Designing a minibinder for shikimate kinase

The target is shikimate kinase from Actinomycetes: MTIVLIGPPAAGKTRLGKRLARRLGLPFVDTDAVVVAEHGAISEIFAEHGEPYFRALERAAVADAVARPGIVSLGGGAVLDPDTQADLAATRVVLLTVRPDAIAARIANSKRPLVTDLESWKRLVEARTPLYESLADYTADTSSRPMDAIVEEIARWVGDAQGTENAQSTEDQQSTEQGEP

The starting binder: RKIDFEILEEIKGNPQAQERYLESVFEDAERGSKPYSEVLASMPNTKGLSISEFFEKYVEALRKYYSQ

Predicted structure:
Amino acid sequence: MTIVLIGPPAAGKTRLGKRLARRLGLPFVDTDAVVVAEHGAISEIFAEHGEPYFRALERAAVADAVARPGIVSLGGGAVLDPDTQADLAATRVVLLTVRPDAIAARIANSKRPLVTDLESWKRLVEARTPLYESLADYTADTSSRPMDAIVEEIARWVGDAQGTENAQSTEDQQSTEQGEP
Amino acid sequence: RKIDFEILEEIKGNPQAQERYLESVFEDAERGSKPYSEVLASMPNTKGLSISEFFEKYVEALRKYYSQ
């Protein structure tokens, strides 16, 4: 069983993903963290080698991670890759959303408000939202809800989906989508 | 030399490429990676900048960060 978290930066994918993995007893992988551990900060990779080079590293990390059972967190732009989109069809995809005002509060608490950065973030999210929604099997807003409540909501959804699949699979002797070892 | 500033120069006229680069900066910041938090802390007076103005100031600060 592979559950993939997608959504914009600062939606809480990594923190929520770790807690969800613990709650479900599954391993957790943050694909951007894999790239960062091997190659350094993403913005440095971008500035050293260009965006296509980073996207190739990102694609390789995603392909490896989604081939295994567990909770996988993707970077915000990972879904732009058509091969990644195809891989997600065999997974359960959760879109995490966050309102701009929740992001603004986080930025203001860090060091200084970056209103221009917030506008860039909003524009990017707006442009990418149709793609996120087309890929998502479930959507959870992280703006103002306790993280444990969101984790329980998603865990409940996973359990309901498994119940439905189990009932269907008893009839089919289907080729059994063993993409979930 | 790790940073190729010619790459960043090439996107000065491309707002969409600037936004994708700034997304990578935001993702590094969320992760606590050094370039964003340290470079941003060195930048004066970023309030109210347009996307292109912020991009230019960030690249300038990044040059200083990596020249040390």

All structures and effects described here are computed predictions, and none has been checked by experiment.

1. What happens with tyrosine in place of the binder's Gly32 and glutamine in place of its Ser37? Neither original residue holds a steady contact with the target. The mutant is predicted to be deleterious, so the starting design remains the baseline. Tyr32 reaches the target's Val36 and Gln37 its Pro113, but losing a flexible loop glycine may cost more than these contacts return.

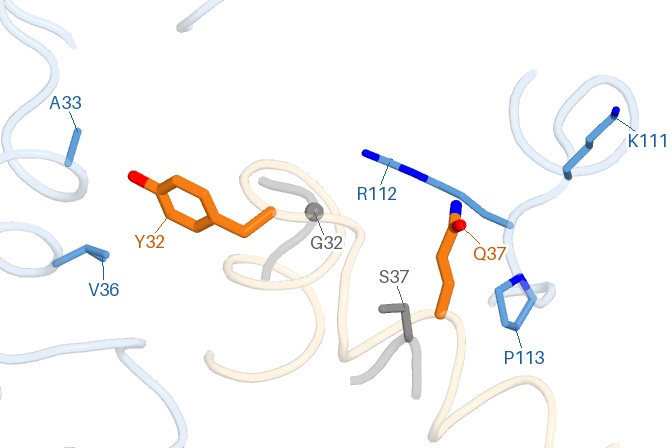
Tyr32 and Gln37 near the target's Val36 and Pro113, with old side chains in gray, new ones in orange and target residues in blue. Here and below, any dashes link polar atoms that lie close in one sampled model; the description keeps to bonds found in a majority of the models.

2. What about tyrosines in place of the binder's Glu23 and Phe26? Glu23 lies against the target's Pro9 and Leu124 and forms a salt bridge with Arg128, while Phe26 only grazes Asp117, Ser120 and Trp121. This is a predicted gain, and it becomes the baseline. Tyr23 gives up the salt bridge and rests on the target's Pro9, Gly76 and Leu124, and Tyr26 meets Leu114 and Val115. These largely nonpolar surfaces probably suit aromatic rings, though either mutation could be responsible.

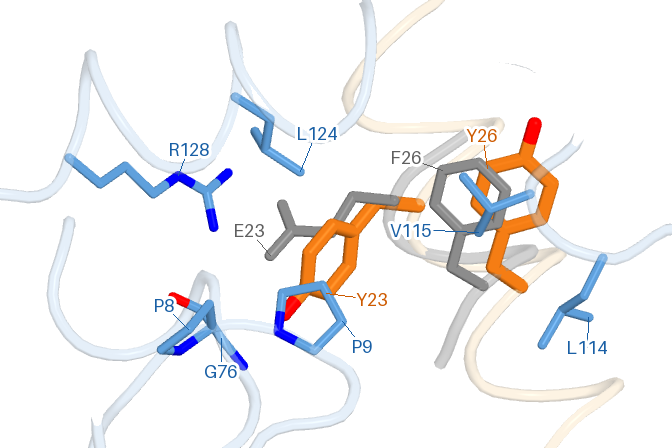
Tyr23 and Tyr26 with the target's Pro9, Gly76, Leu114, Val115, Leu124 and Arg128.

3. How does the binder fare with serine in place of Asp4, phenylalanine in place of Glu30 and glutamine in place of Ser37? Asp4 makes a backbone hydrogen bond with the target's Ala47, and the other two merely brush its Arg112 region. The combination is predicted to stabilize the complex, and all three mutations carry forward. Phe30 settles onto the target's Pro9, Ala10 and Ile103, while Ser4 and Gln37 make only marginal contact. Covering that hydrophobic patch is the likeliest explanation.

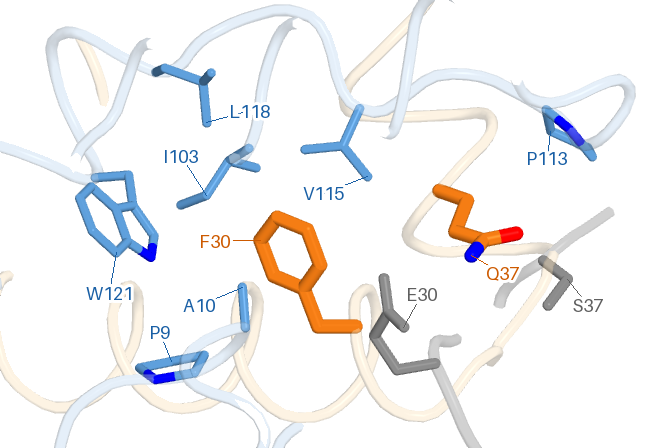
Phe30 and Gln37 with the target's Pro9, Ala10, Ile103 and Pro113.

4. What follows from aspartates in place of the binder's Tyr23 and Ile51, with leucine in place of Tyr36? On the target, Tyr23 now covers Pro9, Gly76, Leu124 and Arg128 and hydrogen-bonds to Tyr132. Ile51 touches Arg123 and Leu124, and Tyr36 contacts Ala41 and Glu44. The result is a large predicted loss. Asp23 and Asp51 form salt bridges with the target's Arg128 and Arg123 respectively, and Leu36 hardly reaches Ser43. Exposed charge pairs seem a poor trade for so much packing.

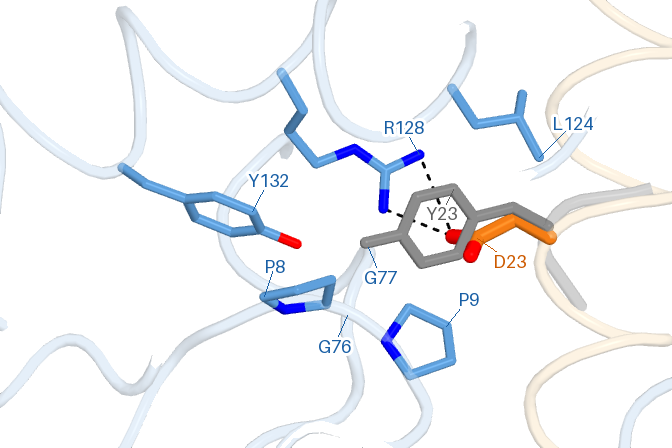
Asp23 with the target's Pro9, Gly76, Leu124, Arg128 and Tyr132.

5. What does tryptophan in place of the binder's Leu8 do, alongside lysine in place of Thr46? Leu8 rests on the target's Ala47, and Thr46 hydrogen-bonds to its Asp117. The pair is predicted to be strongly deleterious. No reliable bound arrangement emerges, so crowding by tryptophan or loss of the threonine's bond can only be guesses.

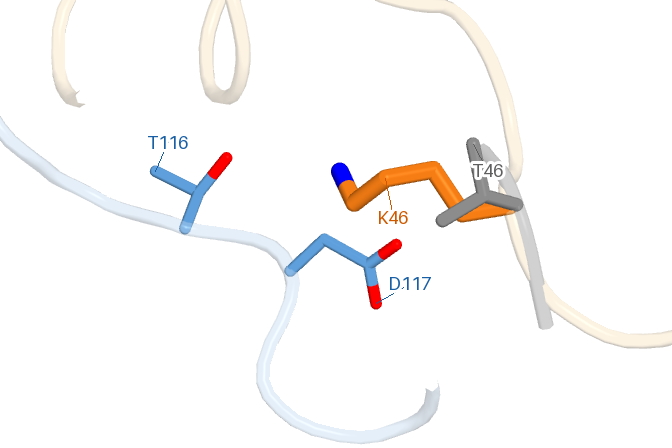
Lys46 overlaid on the baseline structure, beside the target's Thr116 and Asp117.

6. How about asparagine in place of the binder's Ser4 and isoleucine in place of Ser24? Ser4 skims the target's Ala47 and Glu48, and Ser24 sits against its Ser43. The mutant is predicted to be neutral, and the baseline stays. Asn4 meets the target's Glu48, and Ile24 touches its Ile42, Ser43, Phe46 and Phe54. The binder's Tyr21, Leu22 and Asp28 lose some packing, which may cancel the benefit.

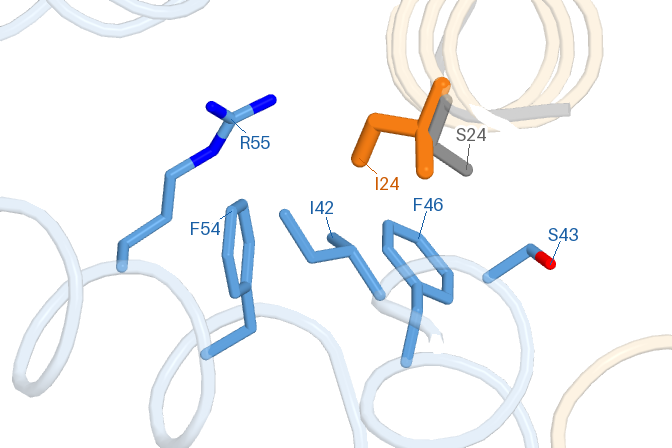
Ile24 with the target's Ile42, Ser43, Phe46 and Phe54.

7. What comes of lysine in place of the binder's Pro44 and glutamate in place of Lys64? Neither original residue steadily touches the target. The pair is predicted to be beneficial and joins the baseline. The new side chains also stay clear of the target, but the binder's Ser24 and Val25 gain hydrogen bonds to its Ser43. The effect is presumably indirect, perhaps through the loop that loses its proline.

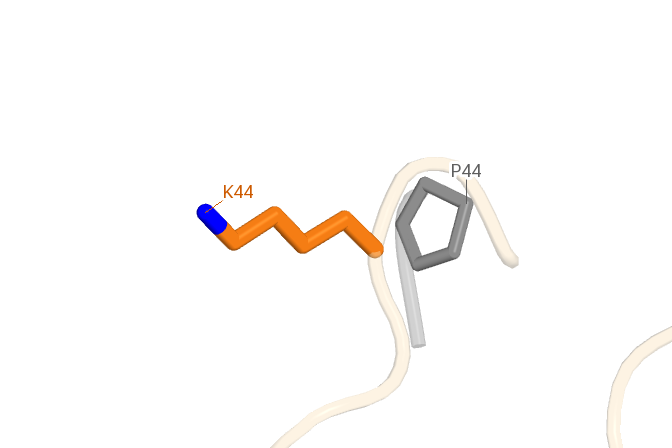
Lys44, with no target residue close enough to be drawn.

8. What if the binder has aspartate in place of Ser4 and glutamine in place of Leu49? Ser4 lightly contacts the target's Ala47 and Glu48, while Leu49 makes a backbone hydrogen bond with Arg123. This mutant is predicted to destabilize the complex severely, and its placement on the target is uncertain. Since the starting design accommodates Asp4, suspicion falls on Gln49, which may deprive its loop of hydrophobic support.

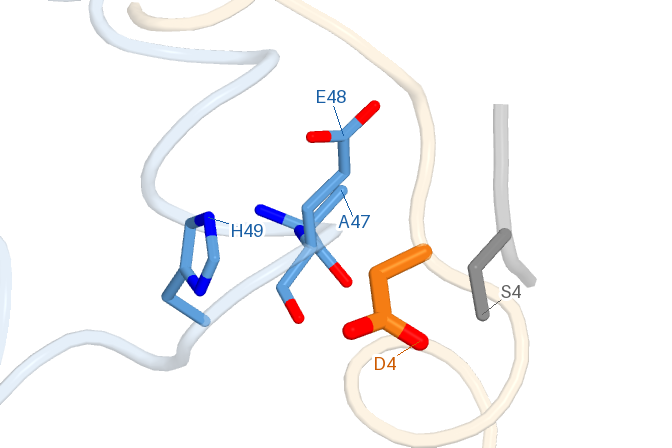
Asp4 overlaid on the baseline structure, near the target's Ala47, Glu48 and His49.

9. How does tyrosine in place of the binder's Gly32 behave alongside glutamate in place of Lys47? Gly32 has no lasting target contact, and Lys47 grazes the target's Asp117 and Glu119. A predicted loss follows. Tyr32 again finds the target's Val36, but the hydrogen bonds from Ser24 and Val25 to its Ser43 disappear. Glu47 also puts negative charge near the target's Glu119, which may contribute.

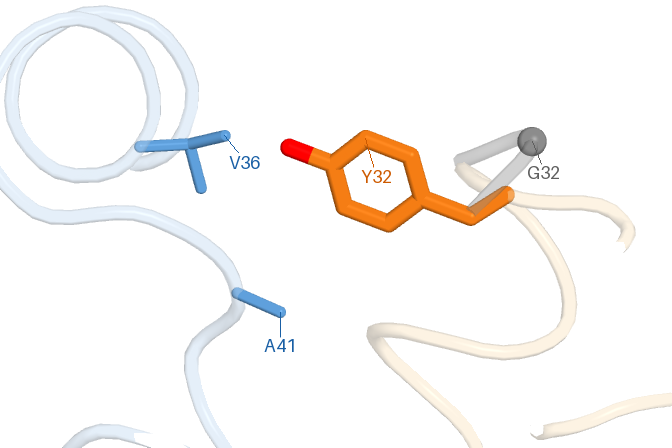
Tyr32 with the target's Val36 and Ala41.

10. What is the effect of phenylalanine in place of the binder's Tyr21, aspartate in place of Tyr23 and serine in place of Gln37? On the target, Tyr21 contacts Ser43 and Phe46, Tyr23 spans the surface from Pro9 to Arg128, and Gln37 touches Leu114. The mutant is predicted to be strongly deleterious. Phe21 keeps its partners, while Ser37 only brushes the target's Pro113. Asp23 bonds to the target's Arg128 and Gly77 backbone but loses the ring's broad packing, again the likely main cost.

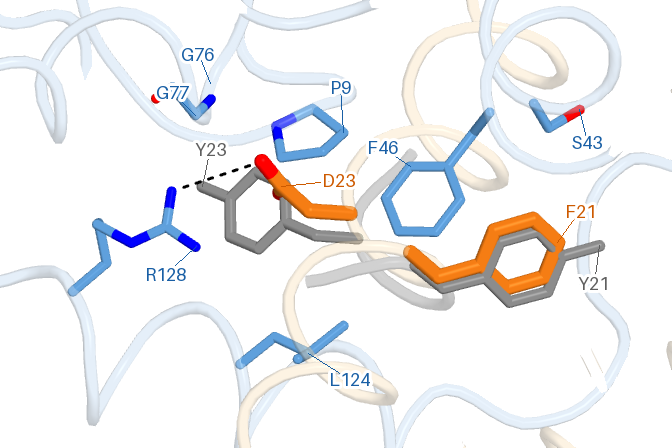
Asp23 and Phe21 with the target's Pro9, Ser43, Phe46, Gly77 and Arg128.

11. What about methionine in place of the binder's Phe30 and valine in place of Lys47? Phe30 covers the target's Pro9, Ala10, Ile103 and Ile107, and Lys47 skirts Asp117 and Glu119. The predicted loss is large. Met30 touches the target's Ala10 and Leu114 but neither isoleucine, Val47 makes no steady contact, and Ser24 and Val25 lose their bonds to the target's Ser43. A flexible chain may fill this patch less well than a flat ring.

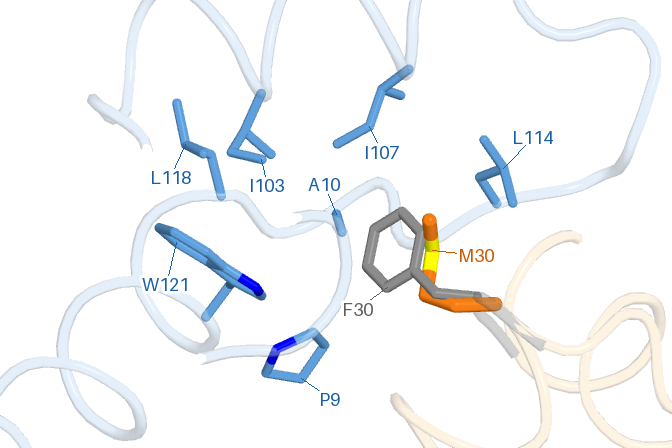
Met30 with the target's Pro9, Ala10, Ile103, Ile107 and Leu114.

12. How do isoleucines in place of the binder's Gln18 and Leu22 fare? Gln18 has no steady target contact, and Leu22 only just reaches the target's Leu124. Together they are predicted to destabilize the complex greatly, leaving no dependable binding geometry to inspect. Isoleucine branches close to the backbone and may disturb the binder's main interface helix.

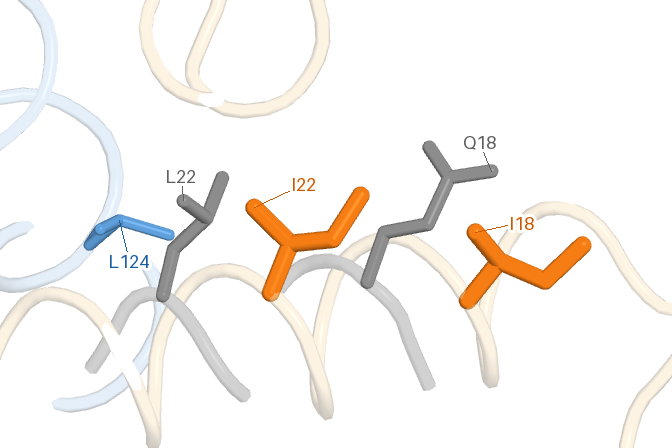
Ile18 and Ile22 overlaid on the baseline structure, with the target's Leu124.

13. What happens when tyrosine in place of the binder's Gly32 comes with glutamate in place of Lys34? Neither original residue engages the target consistently. The mutant is predicted to be deleterious. Tyr32 lies on the target's Val36 and Ala41 and Glu34 grazes Arg112, but the binder's Ser24 loses its hydrogen bonds to Ser43. Tyr32 has now accompanied losses with different partners, suggesting that this loop prefers glycine.

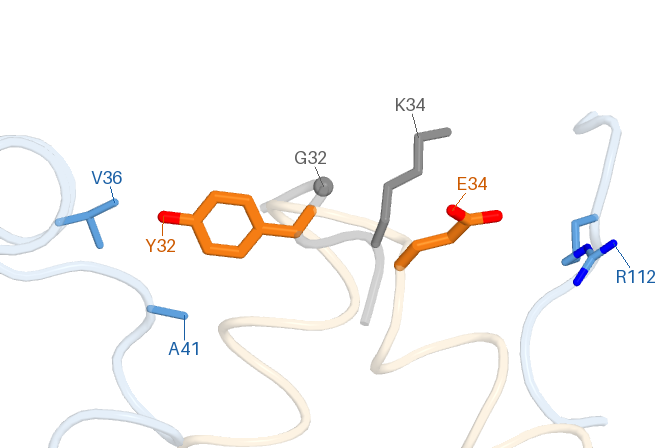
Tyr32 and Glu34 with the target's Val36, Ala41 and Arg112.

14. What do phenylalanine in place of the binder's Tyr21 and serine in place of Lys47 bring? Tyr21 leans on the target's Ser43 and Phe46, and Lys47 sits at the edge of Asp117 and Glu119. They bring a predicted loss. Phe21 keeps the same contacts and Ser47 brushes the target's Glu119, while Ser24 and Val25 lose their bonds to its Ser43. Lysine's charge may help near this acidic patch, though no mutant tests it alone.

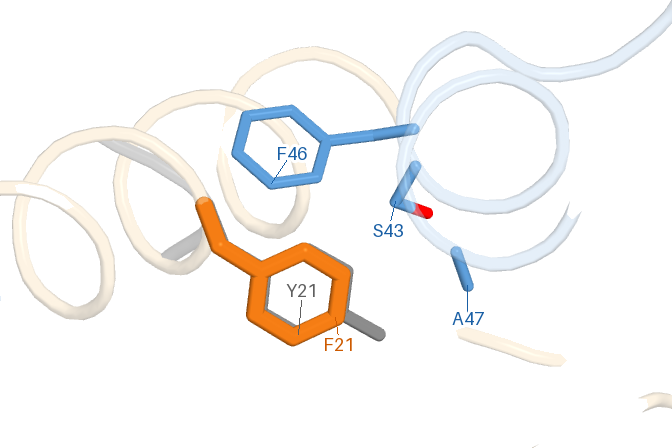
Phe21 with the target's Ser43, Phe46 and Ala47.

15. How does the binder respond to phenylalanines in place of Tyr23 and Asp28, with tryptophan in place of Ser33? Besides its packing, Tyr23 hydrogen-bonds to the target's Tyr132. Asp28 bonds to the target's Ile42 backbone and Ser43, and Ser33 grazes Ala41. The mutant is predicted to destabilize the complex. Phe23 retains the packing, Phe28 meets the target's Ile42 and Phe46, and Trp33 meets Ile42. The added nonpolar contact apparently cannot replace the lost hydrogen bonds.

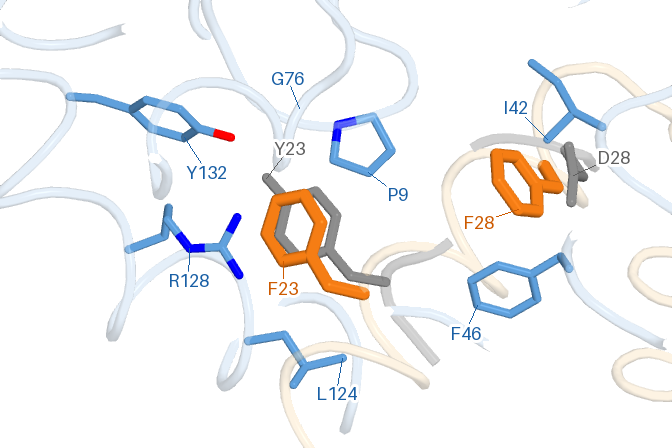
Phe23 and Phe28 with the target's Pro9, Ile42, Phe46, Leu124 and Tyr132.

The best design overall is mutant 7, which carries Ser4, Tyr23, Tyr26, Phe30, Gln37, Lys44 and Glu64. It has a confidently modelled interface and a large predicted gain over the start.

Its sequence is: RKISFEILEEIKGNPQAQERYLYSVYEDAFRGSKPYQEVLASMKNTKGLSISEFFEKYVEALREYYSQ

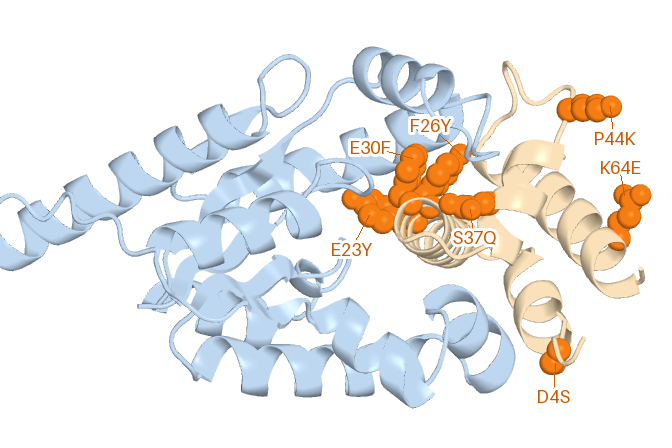
The final complex, with the target in pale blue, the binder in pale orange and side chains that differ from the start as orange spheres.

For this target, the predictions favor a binder helix with aromatic rings gathered around the target's Pro9. Tyrosine at 23 reaches the target's Leu124, Arg128 and Tyr132, tyrosine at 26 covers Val115 and Trp121, and phenylalanine at 30 covers Ile103 and Ile107. Polar residues secure the same helix: Ser24 and Asp28 hydrogen-bond to the target's Ser43, Arg20 pairs with its Glu51, and Arg31 with its Asp30 and Asp32.

Around that helix, the predictions favor keeping Leu8, Gly32, Thr46, Lys47, Leu49 and Ile51, along with the Lys44 and Glu64 pair. They disfavor trading packing for salt bridges at 23 and 51, replacing Asp28 with a ring, and putting isoleucines at 18 and 22. Because the mutations always come in groups, each preference for a single position remains an inference.